The starting design was a helical minibinder of 92 residues, modelled against a CENP-V/GFA domain-containing protein from Gammaproteobacteria. It sat with its fourth helix across a patch of target strands and loops, supported by its second and fifth helices. All structures and binding outcomes described here were predicted by computation, and none came from an experiment.

Target sequence: MGIISGACFCKAVQYELLTESQMQGLCYCTDCQVVGGSSHWTSYAVAPSDVRLLEGALTPYTYDPGSGREVTRHFCGTCGTQIMVQSDELGVASVNAMTFDDATKLTPQIAYFGGSAPRWCEVDPRLRAFGDAE

Starting binder sequence: GVAERLAEAIRARDPIAVYQIQKEAIKAGENLIEVVREIARRHGLSLSEIKFHMGAALMVLFVHKDDPELDEAALKFLDQLQELVKEEKAKQ

In silico complex, binder last:
């Protein structure tokens, strides 16, 4: 029984989440900027087993973001919408919360890599900064 | 101690505190597996819940390398924690 529903832009992929995330944030790293086509990625982290595909199939793209461990980005093969990035080794799926049917009630807590945000972009100073410095 | 602080951060849904406590404990050489066992015994959190919170908090370090010593310690810890989760499920 899902508590959050979402879909890609063309609706060919539809999914639900079985739990609320305990980790919501905005990731400003350059990978997330390129993949998301925005200044950031709106991350809704859950366990991979909490993501249930209802319709369609996701196309995977697996790569090493420089950590020495692979992650997989899952997107709609028809319209290109990025649905989530997953690490089975870490047990996390970071879902693109902007693909939720209703994204108006998100409560982001963290700004990941806010120092990488484009100079024309303002990072909300109320978010806690994470991952910018050594 | 570390187990109490971490359990409180998890229950409060404070991921910044979870990250900070984990990072401090790794740097201090704490036995995180024993910390997890104490949380499970004394603070009423399942191993799967603990794994999720600790793994998610460390995801930043694994996507973009920040500290090689933390990367190695965190990977060893997560492998050990995964085995504990598998052992717990096998008993049920």
């Amino acid at each position: 029984m899902g508590i959050i529903s979402g879909a890609c832009f063309c609706k060919a992929v539809q999914y639900e989440l079985l739990t609320e995330s305990q980790m919501q944030g905005l990731c400003y790293c350059t990978d997330c900027q390129v993949v998301g086509g925005s200044s950031h990625w709106t991350s809704y982290a859950v366990a991979p087993s909490d993501v249930r595909l209802l319709e369609g199939a996701l196309t995977p793209y697996t790569y090493d973001p420089g950590s020495g461990r692979e992650v997989t980005r899952h997107f709609c093969g028809t319209c290109g919408t990025q649905i989530m990035v997953q690490s089975d080794e870490l047990g996390v799926a970071s879902v693109n919360a902007m693909t939720f049917d209703d994204a108006t009630k998100l409560t982001p807590q963290i700004a990941y890599f806010g120092g990488s945000a484009p100079r024309w972009c303002e990072v909300d100073p109320r978010l806690r900064a994470f991952g910018d410095a050594e | 101690g570390v187990a109490e602080r971490l359990a409180e951060a998890i229950r409060a849904r404070d991921p910044i505190a979870v990250y900070q406590i984990q990072k401090e404990a790794i740097k201090a050489g704490e036995n995180l597996i024993e910390v997890v066992r104490e949380i499970a015994r004394r603070h009423g959190l399942s191993l799967s819940e603990i794994k999720f919170h600790m793994g998610a908090a460390l995801m930043v370090l694994f996507v973009h390398k920040d500290d090689p010593e933390l990367d190695e310690a965190a990977l060893k810890f997560l492998d050990q924690l995964q085995e504990l989760v598998k052992e717990e499920k096998a008993k049920q």

On binder helix 4, F52 lay against target A45, V46 and A47, M59 met V92, and V60 rested among the target aromatics Y112, F113 and F130. Binder F62 touched target L90 and made a backbone hydrogen bond to S67. From helix 2, P15, I16 and Y19 together covered target M23, I110, R128 and F130, while L75 on helix 5 leaned on target R69. Each candidate was made from, and compared with, the best design up to that point, called the reference.

The first candidate combined F52M and V63T in helix 4, where F52 had covered target A45 to A47 and V63 had touched target P65. It scored below the starting design, which remained the reference. No reliable bound arrangement emerged. Exchanging a rigid ring for a flexible chain may have loosened the fit, although the more polar threonine could also have contributed.

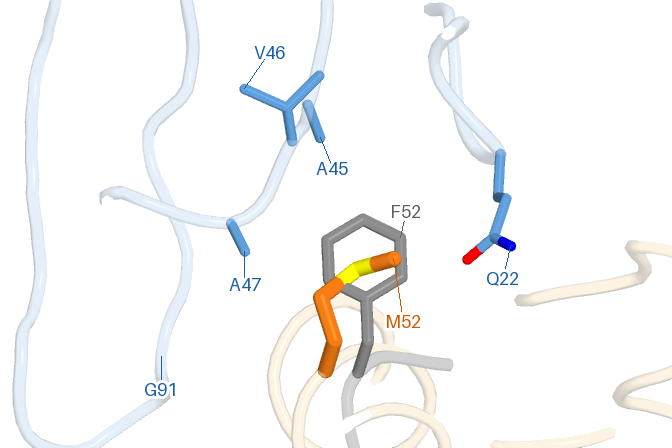
F52M beside target Q22, A45, V46, A47 and G91, with the old side chain in gray, the new one in orange and target residues in blue. Only one of the repeated predictions is pictured each time, with dashes for its possible hydrogen bonds; only those that persist from model to model count as bonds in the text.

R13A shortened a binder loop residue that had lain against target Q22. The substitution was predicted to be strongly advantageous and was carried forward. Alanine only grazed Q22, so no new contact explained the gain. Possibly the long, charged arginine had cost more to confine at the interface than its contact repaid.

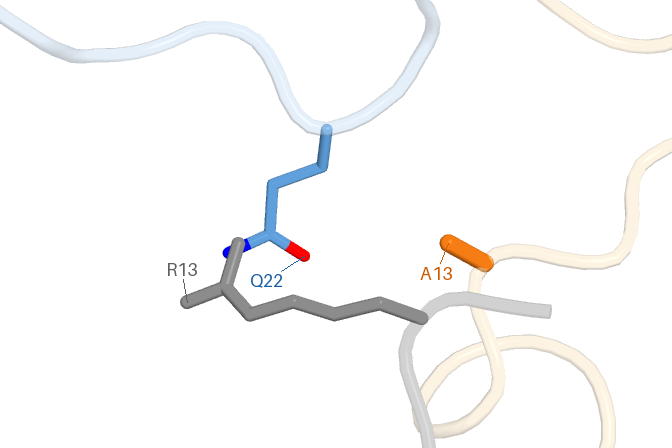
Binder substitution R13A next to target Q22.

K65P, in the loop after helix 4, was then paired with Q82N in helix 5. In the reference, neither original residue had kept a steady contact with the target. The pair was predicted to be beneficial and entered the reference. Binder P65 brushed target G66, and N82 formed a hydrogen bond to the backbone of target E89. Nearby, binder L78 came against E89, and binder D79 gained a salt bridge with target R69. Proline may have stiffened the loop while the shorter amide helped seat helix 5, but their contributions could not be separated.

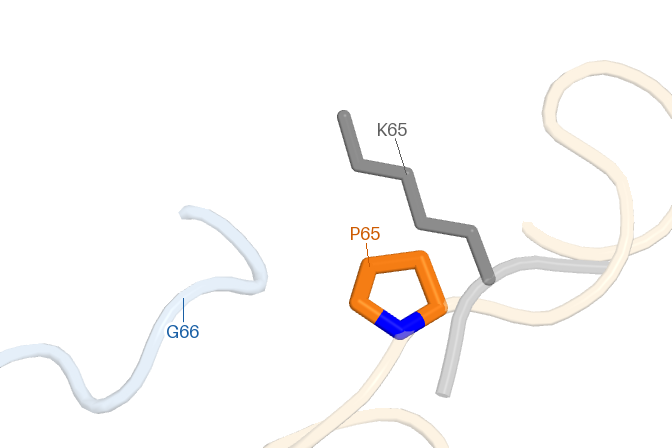
K65P shown with target G66.

D66P placed a second proline in that loop, replacing an aspartate with no persistent target contact. The candidate scored far below the reference and was dropped. P66 made only glancing contact with target G66 and S67, and helix 5 lost both the L78 contact with target E89 and the D79 salt bridge. Consecutive prolines sharply restrict a backbone, and here they may have shifted the following helix.

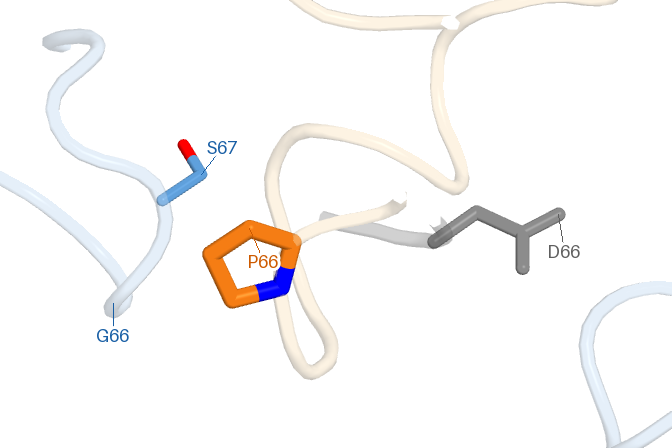
D66P near target G66 and S67, with the old binder superimposed on the new pose.

The next candidate carried I16M and N82D. I16 had rested on target R128 and F130, and N82 had bonded to the backbone of target E89. Together the substitutions were predicted to be deleterious. M16 retained only F130, and D82 had no stable partner. The backbone of binder A12 and A13 gained hydrogen bonds to R128, but binder V60 lost target Y112 and G131. Aspartate lacks asparagine's side-chain hydrogen bond donor and brings negative charge toward E89, which plausibly accounted for part of the decline.

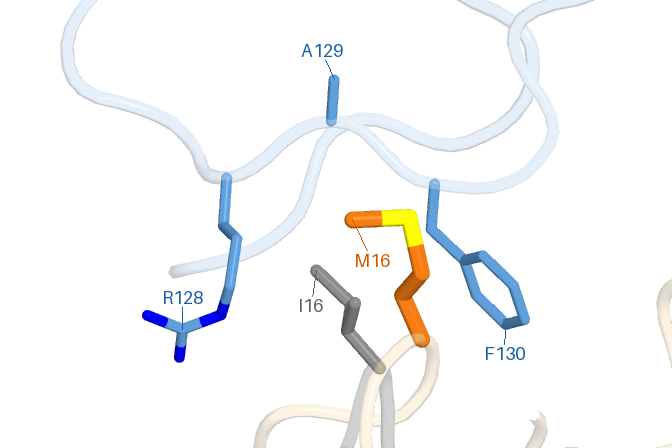
I16M alongside target R128, A129 and F130.

F52M was also examined alone. In this reference the phenylalanine had contacted target M23, A45, V46, A47 and V92. Its replacement was predicted to be severely damaging, and the binder could not be placed with confidence. Since methionine is also hydrophobic, the result suggested that this patch needed the breadth and rigidity of the ring as well as its nonpolar character.

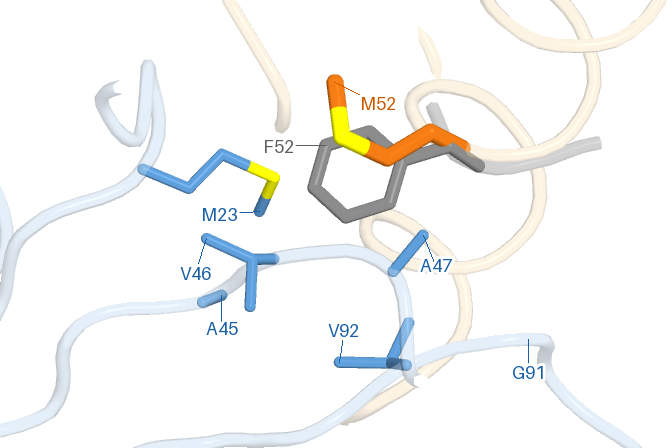
F52M among target M23, A45, V46, A47, G91 and V92.

G55Q added a side chain to helix 4 where glycine had lightly touched target L90 and V92. This candidate scored far below the reference and yielded no dependable pose. Glycine probably allowed the helix to approach the target closely, leaving too little room for glutamine.

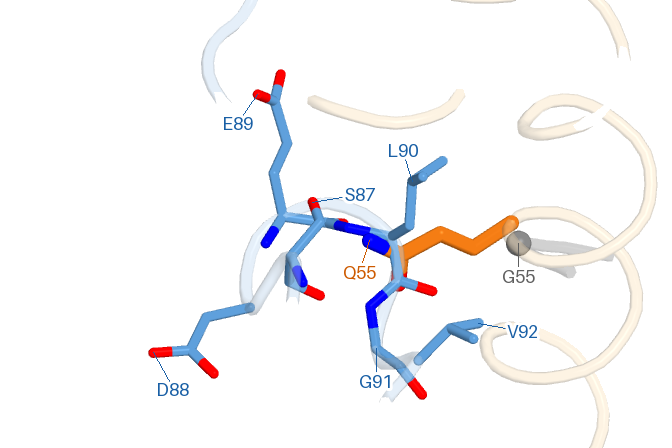
G55Q laid onto the earlier design's pose, beside target S87 through V92.

M59L and V60Y altered neighbouring positions on the same helix. M59 had touched target L90, while V60 had fitted against Y112, F113, F130 and G131. The combination was predicted to be damaging. L59 reached both L90 and V92, but Y60 kept only F113, and binder H53, A56 and L78 lost contacts elsewhere. Tyrosine may have been too large for the space among the target's rings, though it was not tested without the leucine.

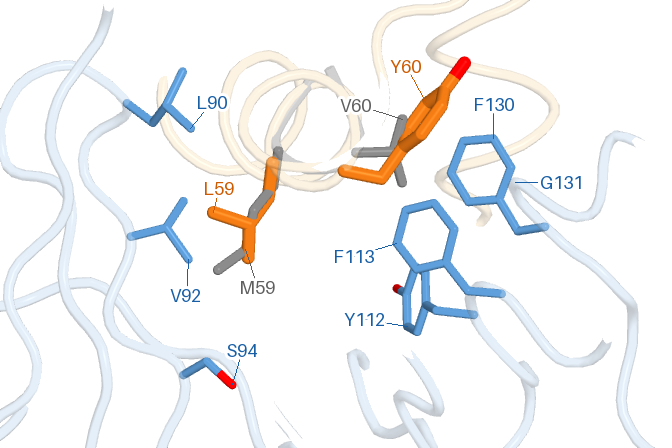
V60Y and M59L with target residues including L90, V92, Y112, F113 and F130.

Another candidate joined K51Y to M59Q. K51 had skirted the target stretch from D88 to G91, and M59 had lain on L90. The predicted effect was strongly deleterious, and the bound geometry was too uncertain to assign contacts. Removing a positive charge near target D88 and E89 could have hurt, as could setting a polar amide against a leucine.

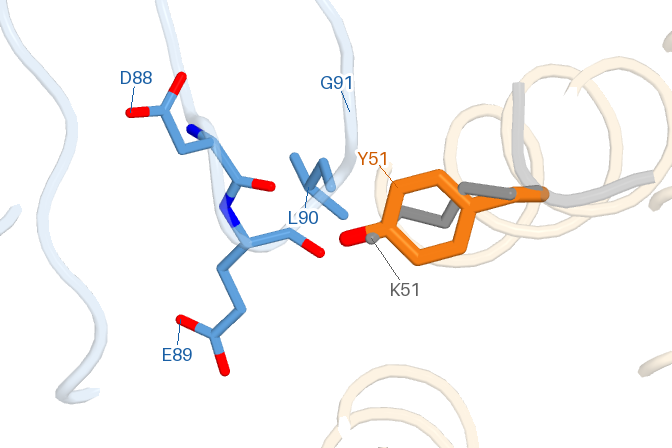
K51Y superimposed on the earlier design's pose, near target D88, E89, L90 and G91.

P15F and D79Y changed both supporting helices. P15 had nestled against target M23 and I110, and D79 had paired with target R69 while lying near the like-charged E89. The candidate scored below the reference. F15 touched Q22 and M23 but not I110, and Y79 made no lasting contact. Although binder M59 and P65 gained contacts, F52 lost target M23 and V92. The larger residue at position 15 may have disturbed the packing around F52, compounding the loss of the salt bridge.

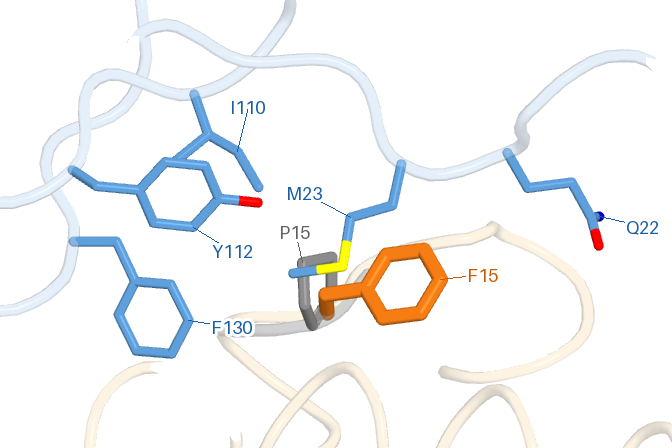
P15F with target Q22, M23, I110, Y112 and F130.

D14Q and F52S replaced, respectively, a loop aspartate that had formed a salt bridge with target R128 and the ring that had covered the patch around target V46. The pair was predicted to be highly damaging, with no trustworthy model of the complex. Small, polar serine was a likely cause, given the result for F52M alone, but the lost charge may have added to the penalty.

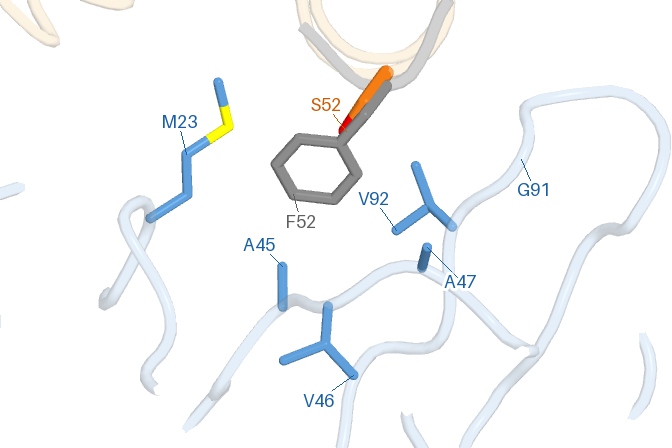
F52S placed on the earlier design's pose, with target M23, A45 to A47, G91 and V92.

D66R was combined with L78F. D66 had lacked a steady partner, whereas L78 had touched target E89 and L90. This candidate scored above the reference and replaced it. R66 lay against target G131 and formed hydrogen bonds to the backbone of G131 and D132. F78 rested on L90, which binder L58 now also reached, although binder H53 lost target Q22 and A56 lost M23. Arginine's reach and donor groups appeared suited to the target loop, and the larger ring may have helped enclose L90. The gain could be assigned only to the pair.

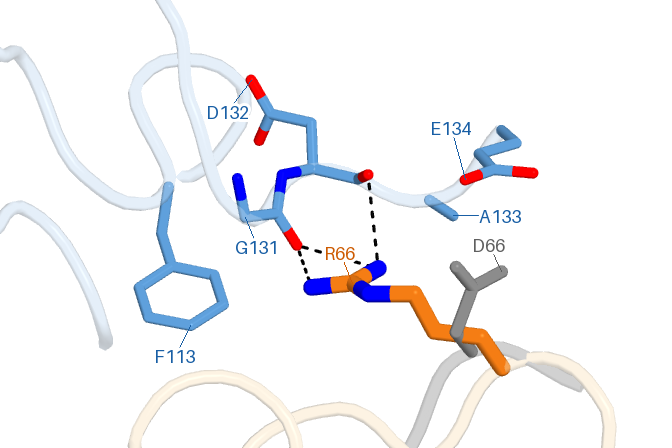
D66R beside target F113 and G131 through E134.

In the following candidate, P15Y replaced the proline that had met target M23 and I110, and F78T replaced the ring on target L90. The result was predicted to be markedly deleterious. Y15 retained only M23. T78 still touched L90, but binder L58 no longer did, and F52 lost M23. Both aromatic replacements of P15 had thus coincided with reduced F52 contact, suggesting crowding, while threonine probably covered L90 less well.

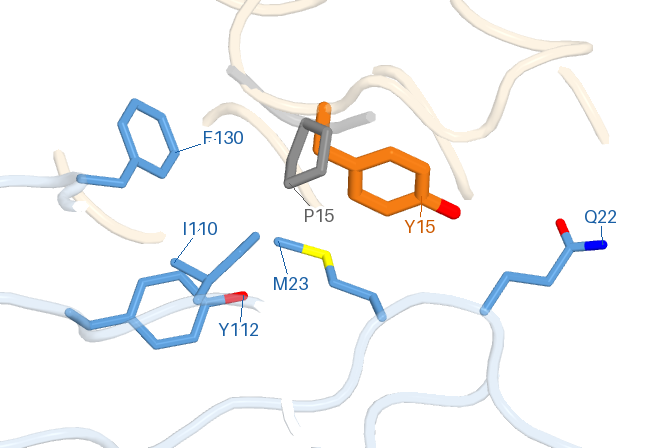
P15Y shown against target Q22, M23, I110, Y112 and F130.

L58A and F78N reduced two binder side chains that had both rested on target L90. The candidate scored far below the reference, and its position on the target could not be established. With one side chain truncated and the other made polar, much of the hydrophobic surround for L90 was presumably gone.

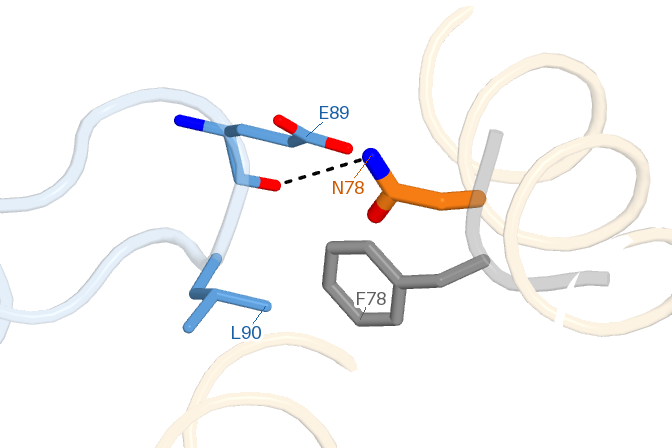
F78N next to target E89 and L90.

R66W was paired with F78L, which restored the earlier leucine. R66 had bonded to the backbone of target G131 and D132, and F78 had contacted target L90. These substitutions were predicted to be damaging. W66 stayed against G131 without the hydrogen bonds, and L78 touched L90 while binder L58 lost it. Either the missing polar interactions or the thinner packing could have explained the result.

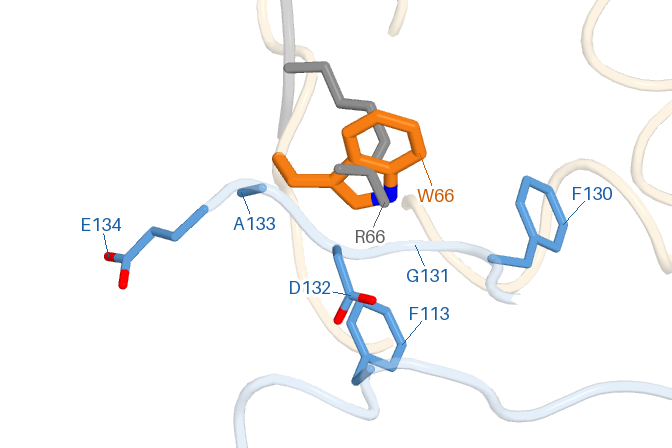
R66W with target F113 and F130 through E134.

R66M and L75V exchanged the same backbone-binding arginine and shortened the leucine that had leaned on target R69. The candidate scored below the reference. M66 touched G131 and V75 still reached R69, but the arginine's hydrogen bonds were absent and binder V60 lost G131. As with tryptophan, nonpolar contact seemed an incomplete substitute for hydrogen bonding, although a cost from L75V could not be excluded.

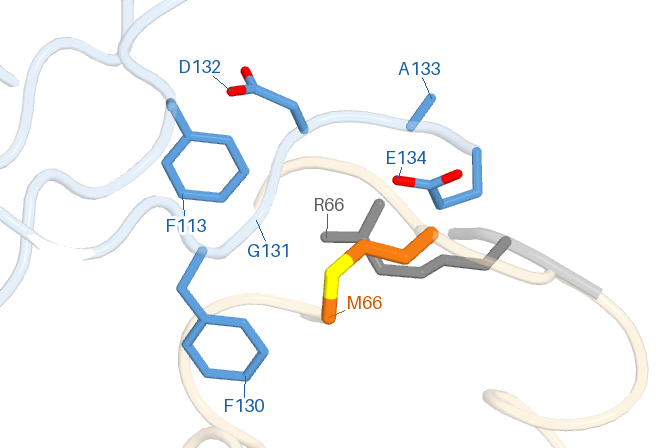
R66M near target F113, F130, G131 and D132.

I16E was tested together with F78L. I16 had lain against target R128 and F130, and F78 against target L90. The combination was predicted to be deleterious. E16 kept F130 but formed no salt bridge with R128 and sat near the like-charged target E134, while L78 retained L90. Binder D14, P15 and H53 gained contacts, but A13 lost target Q22, F52 lost A47 and R66 lost its hydrogen bond to G131. Charge repulsion was a plausible contributor, alongside the smaller side chain at position 78.

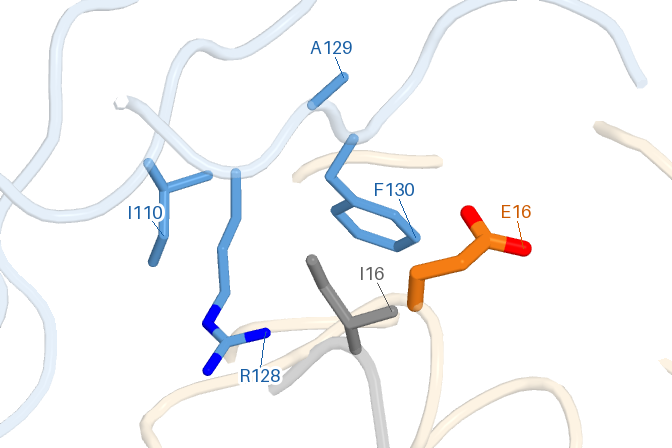
I16E beside target I110, R128, A129 and F130.

The best design overall carried R13A, K65P, D66R, L78F and Q82N. It scored far above the starting design, and its interface was predicted with confidence.

Final binder sequence: GVAERLAEAIRAADPIAVYQIQKEAIKAGENLIEVVREIARRHGLSLSEIKFHMGAALMVLFVHPRDPELDEAALKFFDQLNELVKEEKAKQ

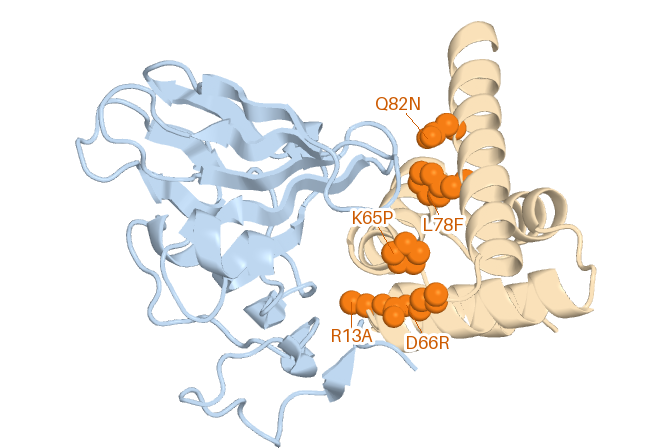
The whole final complex, with the target in pale blue, the binder in pale orange and side chains that differ from the start as orange spheres.

Against this target, the predictions favored a closely fitted, largely hydrophobic helix 4. The clearest preferences, each supported by a single substitution, were for phenylalanine at binder position 52, over target M23, A45 to A47 and V92, and for glycine at 55, where the helix passed close to the target. Binder L58, M59, F62 and F78 supplied nonpolar surface around target L90, and compact V60 suited the target's aromatic cluster. On helix 2, the favored designs retained small P15 against target M23 and I110, and hydrophobic I16 against R128 and F130.

Around that core, the predictions favored alanine over arginine at binder position 13. With less certainty, because the evidence came from paired substitutions, they also favored proline at 65 and polar groups matched to particular target partners: aspartate at 14 for R128, arginine at 66 for the backbone of G131 and D132, and asparagine at 82 for the backbone of E89. They weighed most directly against removing the ring at 52, adding bulk at 55 or placing a second proline at 66. Large aromatics at 15 or 60, polar residues at 59 or 78, and acidic residues at 16 or 82 appeared only in candidates predicted to bind less well than their reference.